The target is the signal transduction protein TRAP from Aliicoccus persicus.

Target sequence: MYAVNGSLTAVDGKVEELKGYLLDASEHMNDVENCYCYLVGENEDDPNSVYIVEIWEDKTAHEASLQLDVFRDLIEKAKPIIAGMDNFPTVNVIGGKLIGR

Starting minibinder sequence: GEEERRERIEEKAERTKRELKRELRERGLEKFEVEEKFDGETVWLEVRANDDGRELIARIYFNPSSVNSSAIKLIILFFTDKNQ

Structure prediction before any mutation:
């Protein structure tokens, strides 16, 4: 399994709208077979950013996801209210617990 | 040790910076900056470009064990995708 972590920083005053777009996208991930986890979260120390935690079958599956309609639609809607993004180091998962969503 | 770990990260960051610049220019983005940053612990690249009157910022953070090719593709898409 391949874990991906990042955040998107909203244009001032737009973080709740950005959360809405990402939550909508996360619901569609239930239909994506090689996506094992797609979590949308917040950090109280960085309140204008939305954090995304993802687990994919492998690196190829994650790279292919960038061509999915759900991802392309997300970018089209959200890009006008995104001021920035942070891409944290990826993780090759070597074990642990993952339970049903 | 730590010096060797840091050197691998710096080499990875420099290769990623060259690839980003090449890919962004090939897709027609002419006004952008890619700067390597270090805060004493963490190395990252910052990509800055103006899009429709506002500055956009994207970052890639590094560790010694992985090349984040997915982040490169995501940043290229973020700065150059024009869905009309």

All structures and binding outcomes described here are computed predictions rather than measurements.

## Mutant 1: N63D, F79Y

Together, N63D and F79Y seem to hurt predicted binding badly. In the starting binder, loop residue Asn63 rests against target Pro89, and Phe79 in helix 2 grazes target Lys79. The mutant cannot be placed reliably on the target, so no contacts explain the loss. The starting design stays.

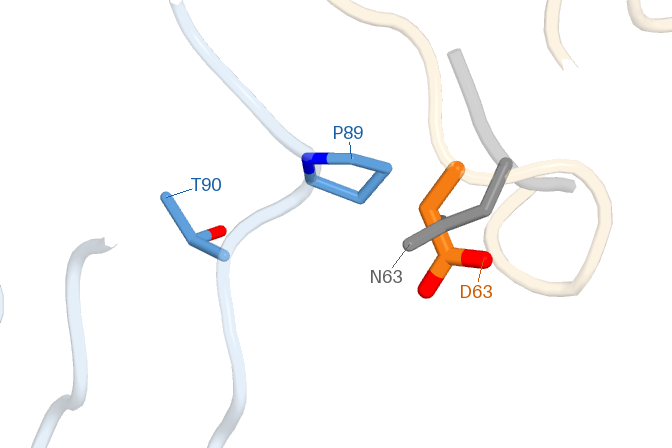
N63D laid onto the earlier design's pose, with the old side chain gray, the new one orange, and target Pro89 and Thr90 blue. Dashes in these pictures mark polar contacts in a single prediction; a bond that most other predictions lack is treated as absent in the text.

## Mutant 2: A58S, F78P

Given A58S and F78P, the mutant is expected to fall short of the starting design. Ser58 in strand 3 adds a hydrogen bond to the backbone of target Met85, but neighboring binder Ile57 loses its own. Pro78 in helix 2 still touches target Ile82 and Met85 but lacks the backbone bond to target Lys79, possibly because proline distorts the helix. Neither substitution is kept.

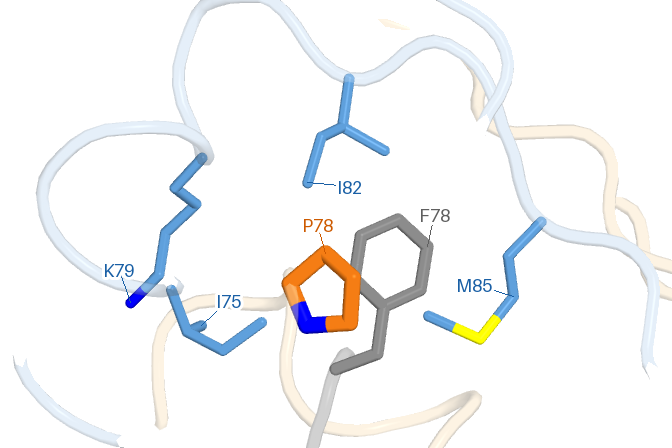
F78P beside target Ile75, Lys79, Ile82 and Met85.

## Mutant 3: V67S, K73E

The binder bearing V67S and K73E is predicted to engage the target far more tightly than the starting design. Loop residue Val67 hardly reaches target Lys59, whereas serine hydrogen-bonds to it. In helix 2, Lys73 lies against target Glu63, while Glu73 meets target Leu66 and hydrogen-bonds to Gln67. Either new polar contact could account for the gain, and both substitutions are carried forward.

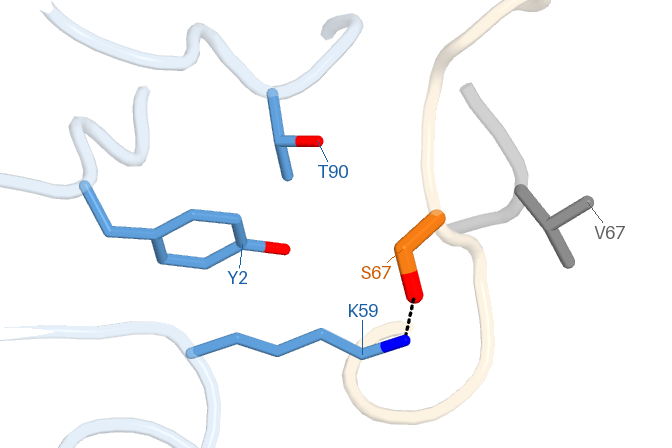
V67S with target Tyr2, Lys59 and Thr90.

## Mutant 4: N63D, L77M

Pairing N63D with L77M appears to help predicted binding, and both are kept. Met77 in helix 2 retains leucine's contact with target Phe71 and also reaches Arg72, which gains a salt bridge to binder Asp81. The longer, flexible side chain may fit this surface better. Asp63 rests on target Pro89 just as asparagine does, and its acceptance here casts suspicion on F79Y in mutant 1.

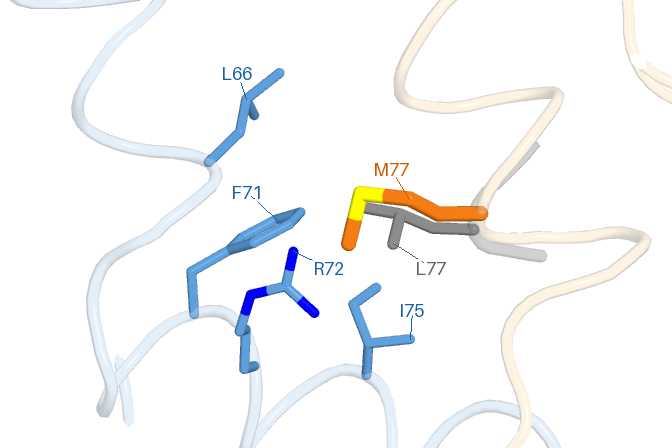
L77M among target Leu66, Phe71, Arg72 and Ile75.

## Mutant 5: R54H, I57V

With R54H and I57V, both in strand 3, the mutant is expected to roughly equal the best design so far. His54 stays against target Pro80 but gives up arginine's hydrogen bond to its backbone. Val57 preserves the main-chain pairing with target Ala83 and Met85. Contacts gained and lost elsewhere may cancel out, and neither substitution is adopted.

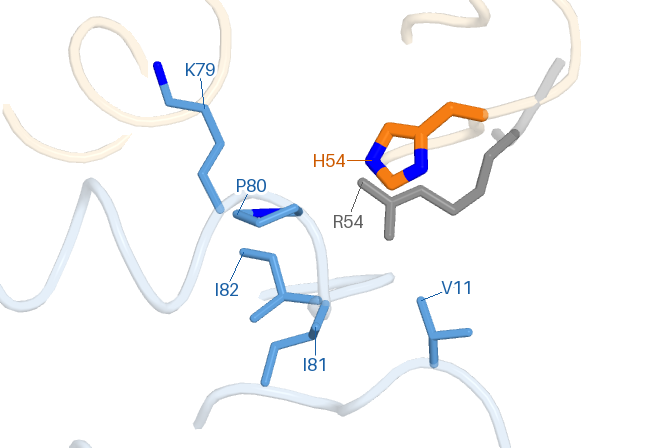
R54H near target Val11, Lys79, Pro80 and Ile82.

## Mutant 6: L74F, T80Y

The binder carrying L74F and T80Y in helix 2 is predicted to bind far less tightly than the best design so far. Leu74 sits against target Leu66 and Phe71; phenylalanine exchanges Leu66 for Met85. Tyr80 loses threonine's faint contact with target Lys79. Binder Met77 and Asp81 also lose their bonds to that lysine, and the salt bridge to target Arg72 breaks, suggesting that added bulk displaces the helix end. Both are dropped.

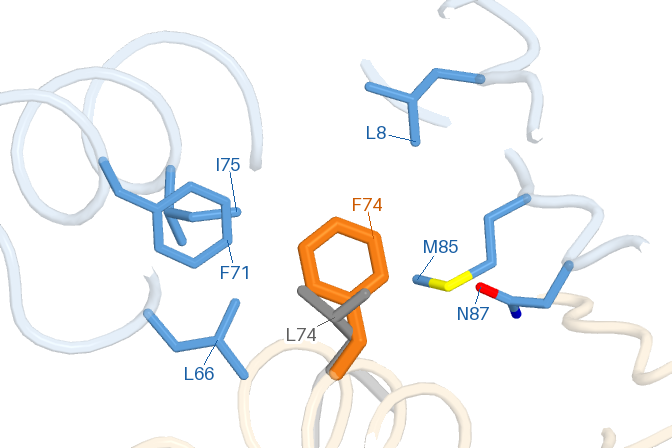
L74F with target Leu66, Phe71, Ile75 and Met85.

## Mutant 7: R54H, Y61F, L74K, F78L

The combination of R54H, Y61F, L74K and F78L seems to improve predicted binding, and all four are carried forward. His54 moves from target Pro80 to Val11 and Ala83, and hydrogen-bonds to the backbone of target Ile82. Lys74 keeps target Leu66 and Phe71 and adds Met85, plausibly using the long hydrocarbon part of its side chain.

Phe61 in strand 3 covers target Asp86, Phe88 and Pro89 as tyrosine does, so the hydroxyl looks dispensable. Leu78 likewise preserves the packing against target Ile82 and Met85. No single substitution can be given the credit.

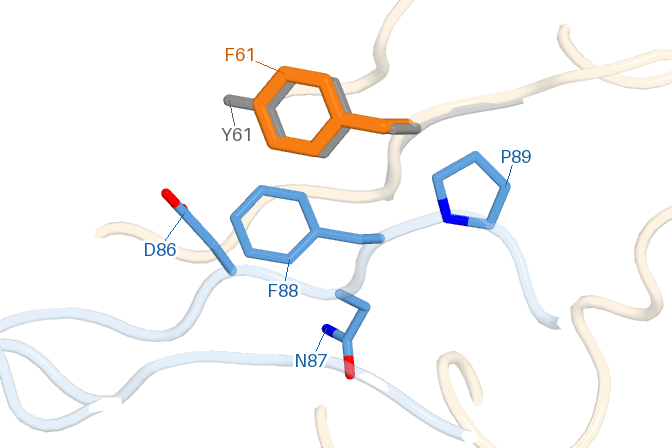
Y61F against target Asp86, Asn87, Phe88 and Pro89.

## Mutant 8: R59L, D63T, F79T, N83Q

Given R59L, D63T, F79T and N83Q, binding is expected to fall far below that of the best design so far, and none is kept. No trustworthy pose emerges, so explanations are tentative. Leucine cannot make the salt bridge from Arg59 in strand 3 to target Asp86, and binder Phe79 is again replaced, as in mutant 1. Before substitution, Asp63 touches target Pro89, while loop residue Asn83 has no stable target contact.

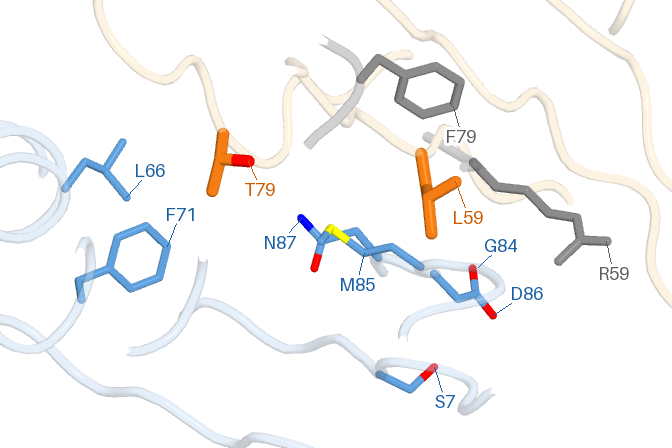
R59L and F79T, with target residues including Phe71, Met85, Asp86 and Asn87.

## Mutant 9: F62Y, A71R, I75L, K82R

The binder bearing F62Y, A71R, I75L and K82R is modelled as binding much more weakly than the best design so far, and is set aside. In helix 2, Arg71 keeps alanine's contact with target Asn87 and adds hydrogen bonds to the target backbone at Asn87 and Phe88, while Leu75 settles onto target Met85. Binder positions 62 and 82 make little or no contact either way.

Although binder Asp63 gains bonds to target Thr90, binder Ser66 leaves target Pro89 and Thr90, and binder Ser67 loses its bond to target Lys59. The large arginine may be crowding this loop.

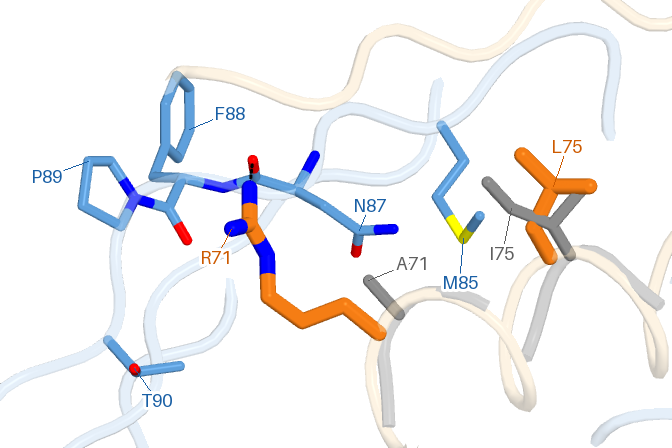
A71R and I75L beside target Met85, Asn87, Phe88, Pro89 and Thr90.

## Mutant 10: T16V, D51Q, S65Q, S70A

Taken together, T16V, D51Q, S65Q and S70A appear to help predicted binding, and all are kept. Ala70 in helix 2 only brushes target His62 and Leu66, as serine does. Gln51 in strand 2 loses a marginal contact with target Lys79, and binder positions 16 (helix 1) and 65 (a loop) have no lasting target contact before or after. The contacts do not explain this gain.

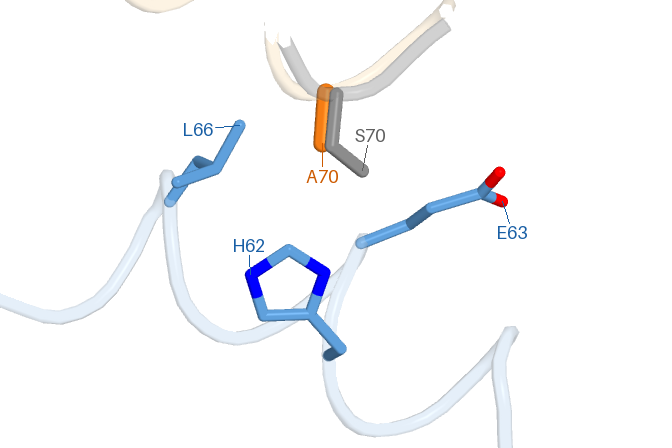
S70A facing target His62, Glu63 and Leu66.

## Mutant 11: A58P, F61V, A70G, K74R

With A58P, F61V, A70G and K74R, the mutant is expected to fall well short of the best design so far, and is discarded. Pro58 largely withdraws from target Met85, and binder Ile57 loses its backbone bond there, consistent with proline disturbing the strand. The smaller Val61 no longer reaches target Asp86. Arg74 bonds to target His62 but gives up lysine's contact with target Phe71 and hydrogen bond to Asn87. Gly70 remains peripheral, though glycine may loosen the helix.

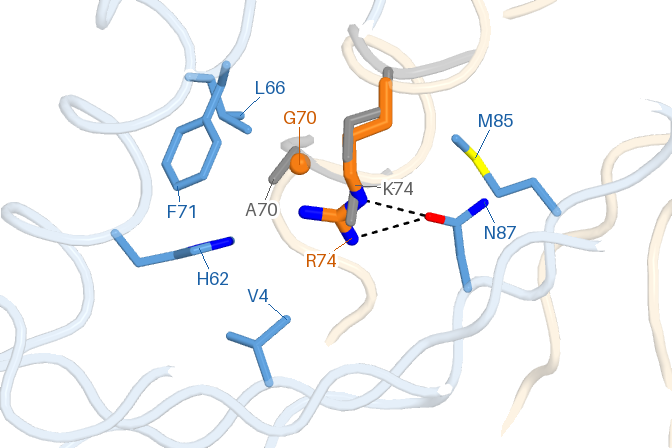
K74R and A70G near target His62, Leu66, Phe71, Met85 and Asn87.

## Mutant 12: D39E, I57V

The binder carrying D39E and I57V is predicted to hold the target about as tightly as the best design so far. Loop position 39 makes no steady contact with either side chain. Val57 pairs with target Ala83 and Met85 through its backbone, like isoleucine, which probably explains why losing a methyl group matters little. Neither is retained.

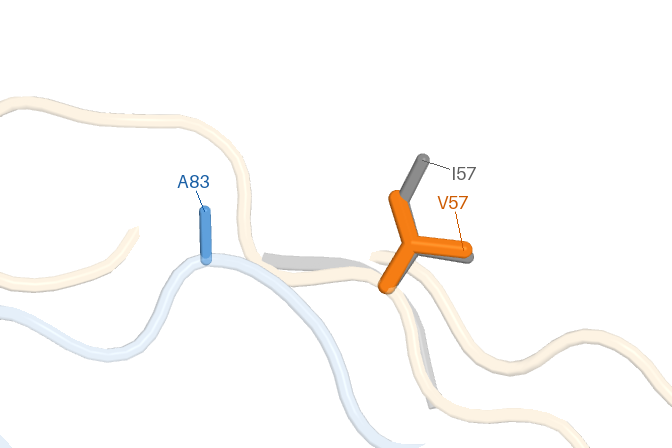
I57V next to target Ala83.

## Mutant 13: E55K, S66V

E55K with S66V seems to hurt predicted binding, so both are dropped. Ser66 lies against target Pro89 and Thr90, whereas valine keeps only Thr90, and binder Ser67 stops packing against target Lys59. A branched side chain may suit this loop poorly. Position 55 in strand 3 just skims target Ala83 either way, but its charge reversal could also contribute.

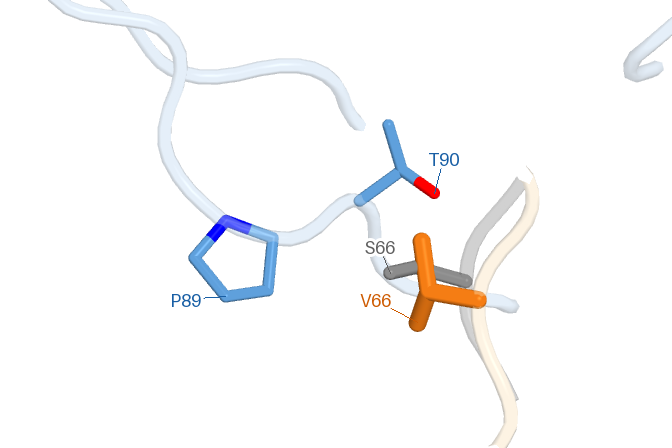
S66V with target Pro89 and Thr90.

## Mutant 14: I57A, D63T, A70D, E73F

Given I57A, D63T, A70D and E73F, the mutant is expected to trail the best design so far, and none is kept. Asp70 hydrogen-bonds to target Tyr2 and His62 but brings a negative charge close to target Glu63. Phe73 loses glutamate's bond to target Gln67, and binder Lys74 loses its links to target Phe71 and Asn87. Repulsion and lost contacts may outweigh the new bonds. Ala57 and Thr63 keep their predecessors' contacts.

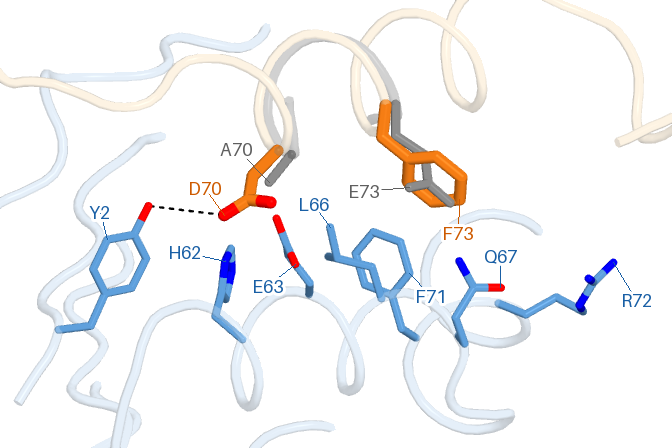
A70D and E73F with target Tyr2, His62, Glu63, Leu66 and Gln67.

## Mutant 15: E55H, A70L

The binder bearing E55H and A70L is predicted to engage the target far less tightly than the best design so far. Leu70 presses on target His62, Glu63 and Leu66, where alanine makes little contact. Meanwhile, binder Ser66, Ser67 and Ser69 lose interactions with target Thr90, Lys59 and Glu63, respectively, so leucine may act as a wedge. His55 remains marginal at target Ala83, though its effect is not isolated. Neither is carried forward.

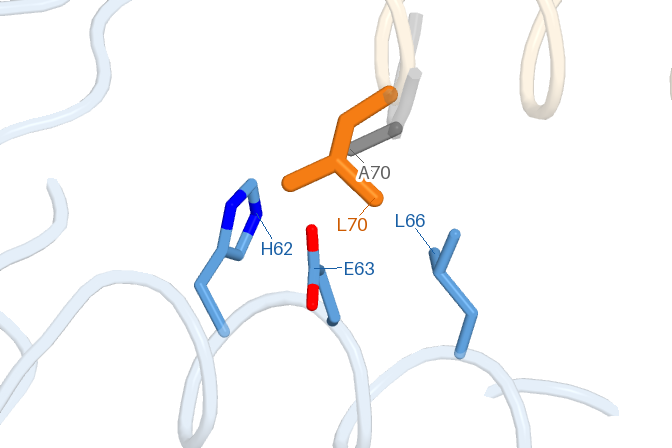
A70L against target His62, Glu63 and Leu66.

## Mutant 16: I57V, K82P

I57V and K82P together seem not to matter for predicted binding. Val57 again preserves the backbone pairing with target Ala83 and Met85. Loop residue Lys82 has no steady partner on the target, and proline only grazes target Arg72 and Lys79. The best design so far is unchanged.

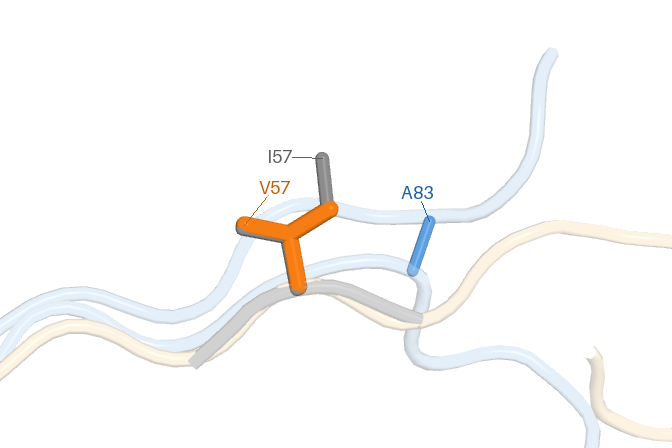
I57V alongside target Ala83.

## Mutant 17: N50V, I57V

With N50V and I57V, the mutant is expected to roughly match the best design so far, and neither is adopted. Position 50 in strand 2 has no stable target contact as asparagine or valine, and the main-chain bonds from binder position 57 to target Ala83 and Met85 persist.

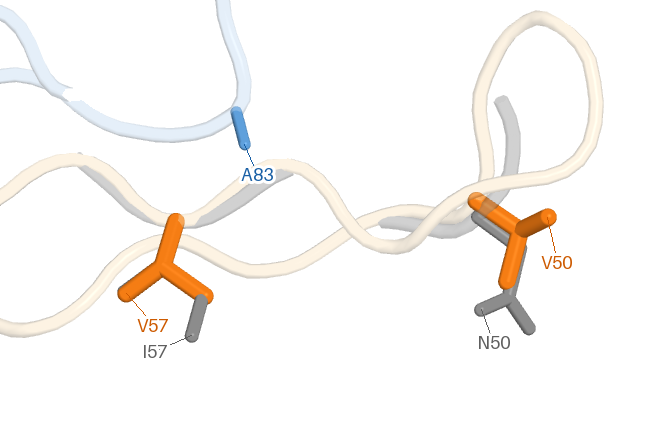
I57V and N50V, shown with target Ala83.

## Mutant 18: H54F, A58I, S69H, K74V

The binder carrying H54F, A58I, S69H and K74V is predicted to bind far more weakly than the best design so far, and is set aside. The substitutions replace side chains that hydrogen-bond to the target: His54 to the Ile82 backbone, Ser69 to Glu63, and Lys74 to Asn87. They also enlarge binder Ala58 beside target Met85. The mutant has no dependable pose, so the cause remains open.

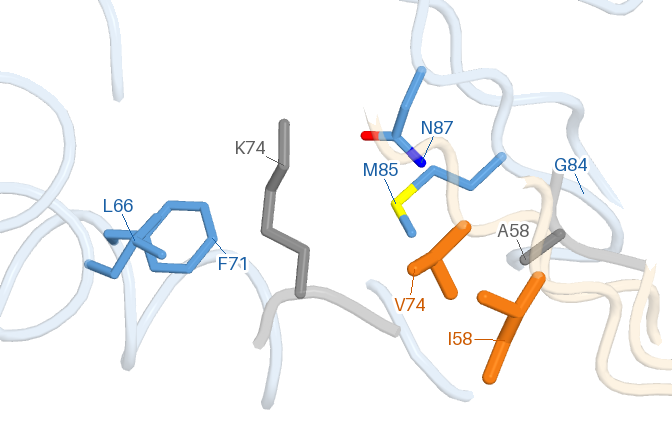
K74V and A58I laid onto the earlier design's pose, near target Leu66, Phe71, Gly84, Met85 and Asn87.

## Mutant 19: A58Y, R59Q

A58Y with R59Q appears to harm predicted binding severely, and neither is kept. The binder adopts a different pose, in which Tyr58 spreads beyond alanine's contact with target Met85 to Gly84 and Asp86, and hydrogen-bonds to target Thr9. Gln59 keeps the backbone pairing with target Met85 but loses both the pairing with Asn87 and arginine's salt bridge to Asp86. Added bulk, lost charge or both may unseat the strand.

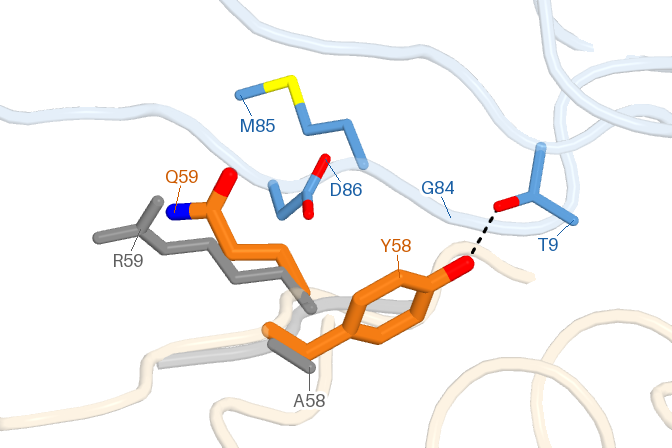
R59Q and A58Y with target Thr9, Gly84, Met85 and Asp86, the old binder laid onto the new pose.

## The best design

Mutant 10 is the best design overall and is predicted to bind far better than the start. It carries T16V, D51Q, R54H, Y61F, N63D, S65Q, V67S, S70A, K73E, L74K, L77M and F78L.

Final sequence: GEEERRERIEEKAERVKRELKRELRERGLEKFEVEEKFDGETVWLEVRANQDGHELIARIFFDPQSSNSAAIEKIIMLFTDKNQ

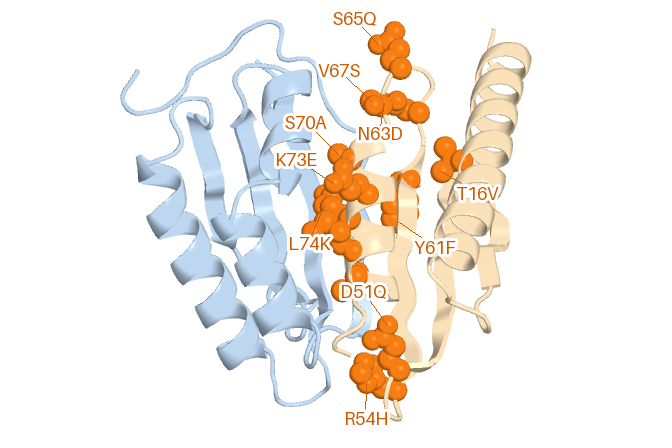
The final complex, with the target pale blue, the binder pale orange and side chains that differ from the start as orange spheres.

## What this target wants from a binder

The predictions favor a binder strand paired backbone to backbone with target Ala83, Met85 and Asn87. Along it, they favor His54 near target Val11 and Ile82, isoleucine or valine at 57, a small Ala58, a positive Arg59 opposite target Asp86, and an aromatic ring at 61 over target Phe88 and Pro89.

On helix 2, the favored binder residues are Lys74, Met77 and Leu78, whose nonaromatic chains cover the hydrophobic patch of target Leu66, Phe71, Ile82 and Met85. Nearby, polar binder residues Ser67, Ser69 and Glu73 hydrogen-bond to target Lys59, Glu63 and Gln67, respectively. Alanines at binder positions 70 and 71 appear to leave room for the preceding loop to sit against the target.

The predictions disfavor designs with proline in the contacting strand or helix, bulk at binder positions 58, 70 or 71, an acid at 70, or replacement of binder Glu55, Arg59 or Phe79. Designs with phenylalanine, arginine or valine at 74 also fare poorly. Because every mutant combines substitutions, these preferences are inferences. Across them, a new contact is a poor guide to predicted binding when the strand pairing or loop contacts are lost alongside it.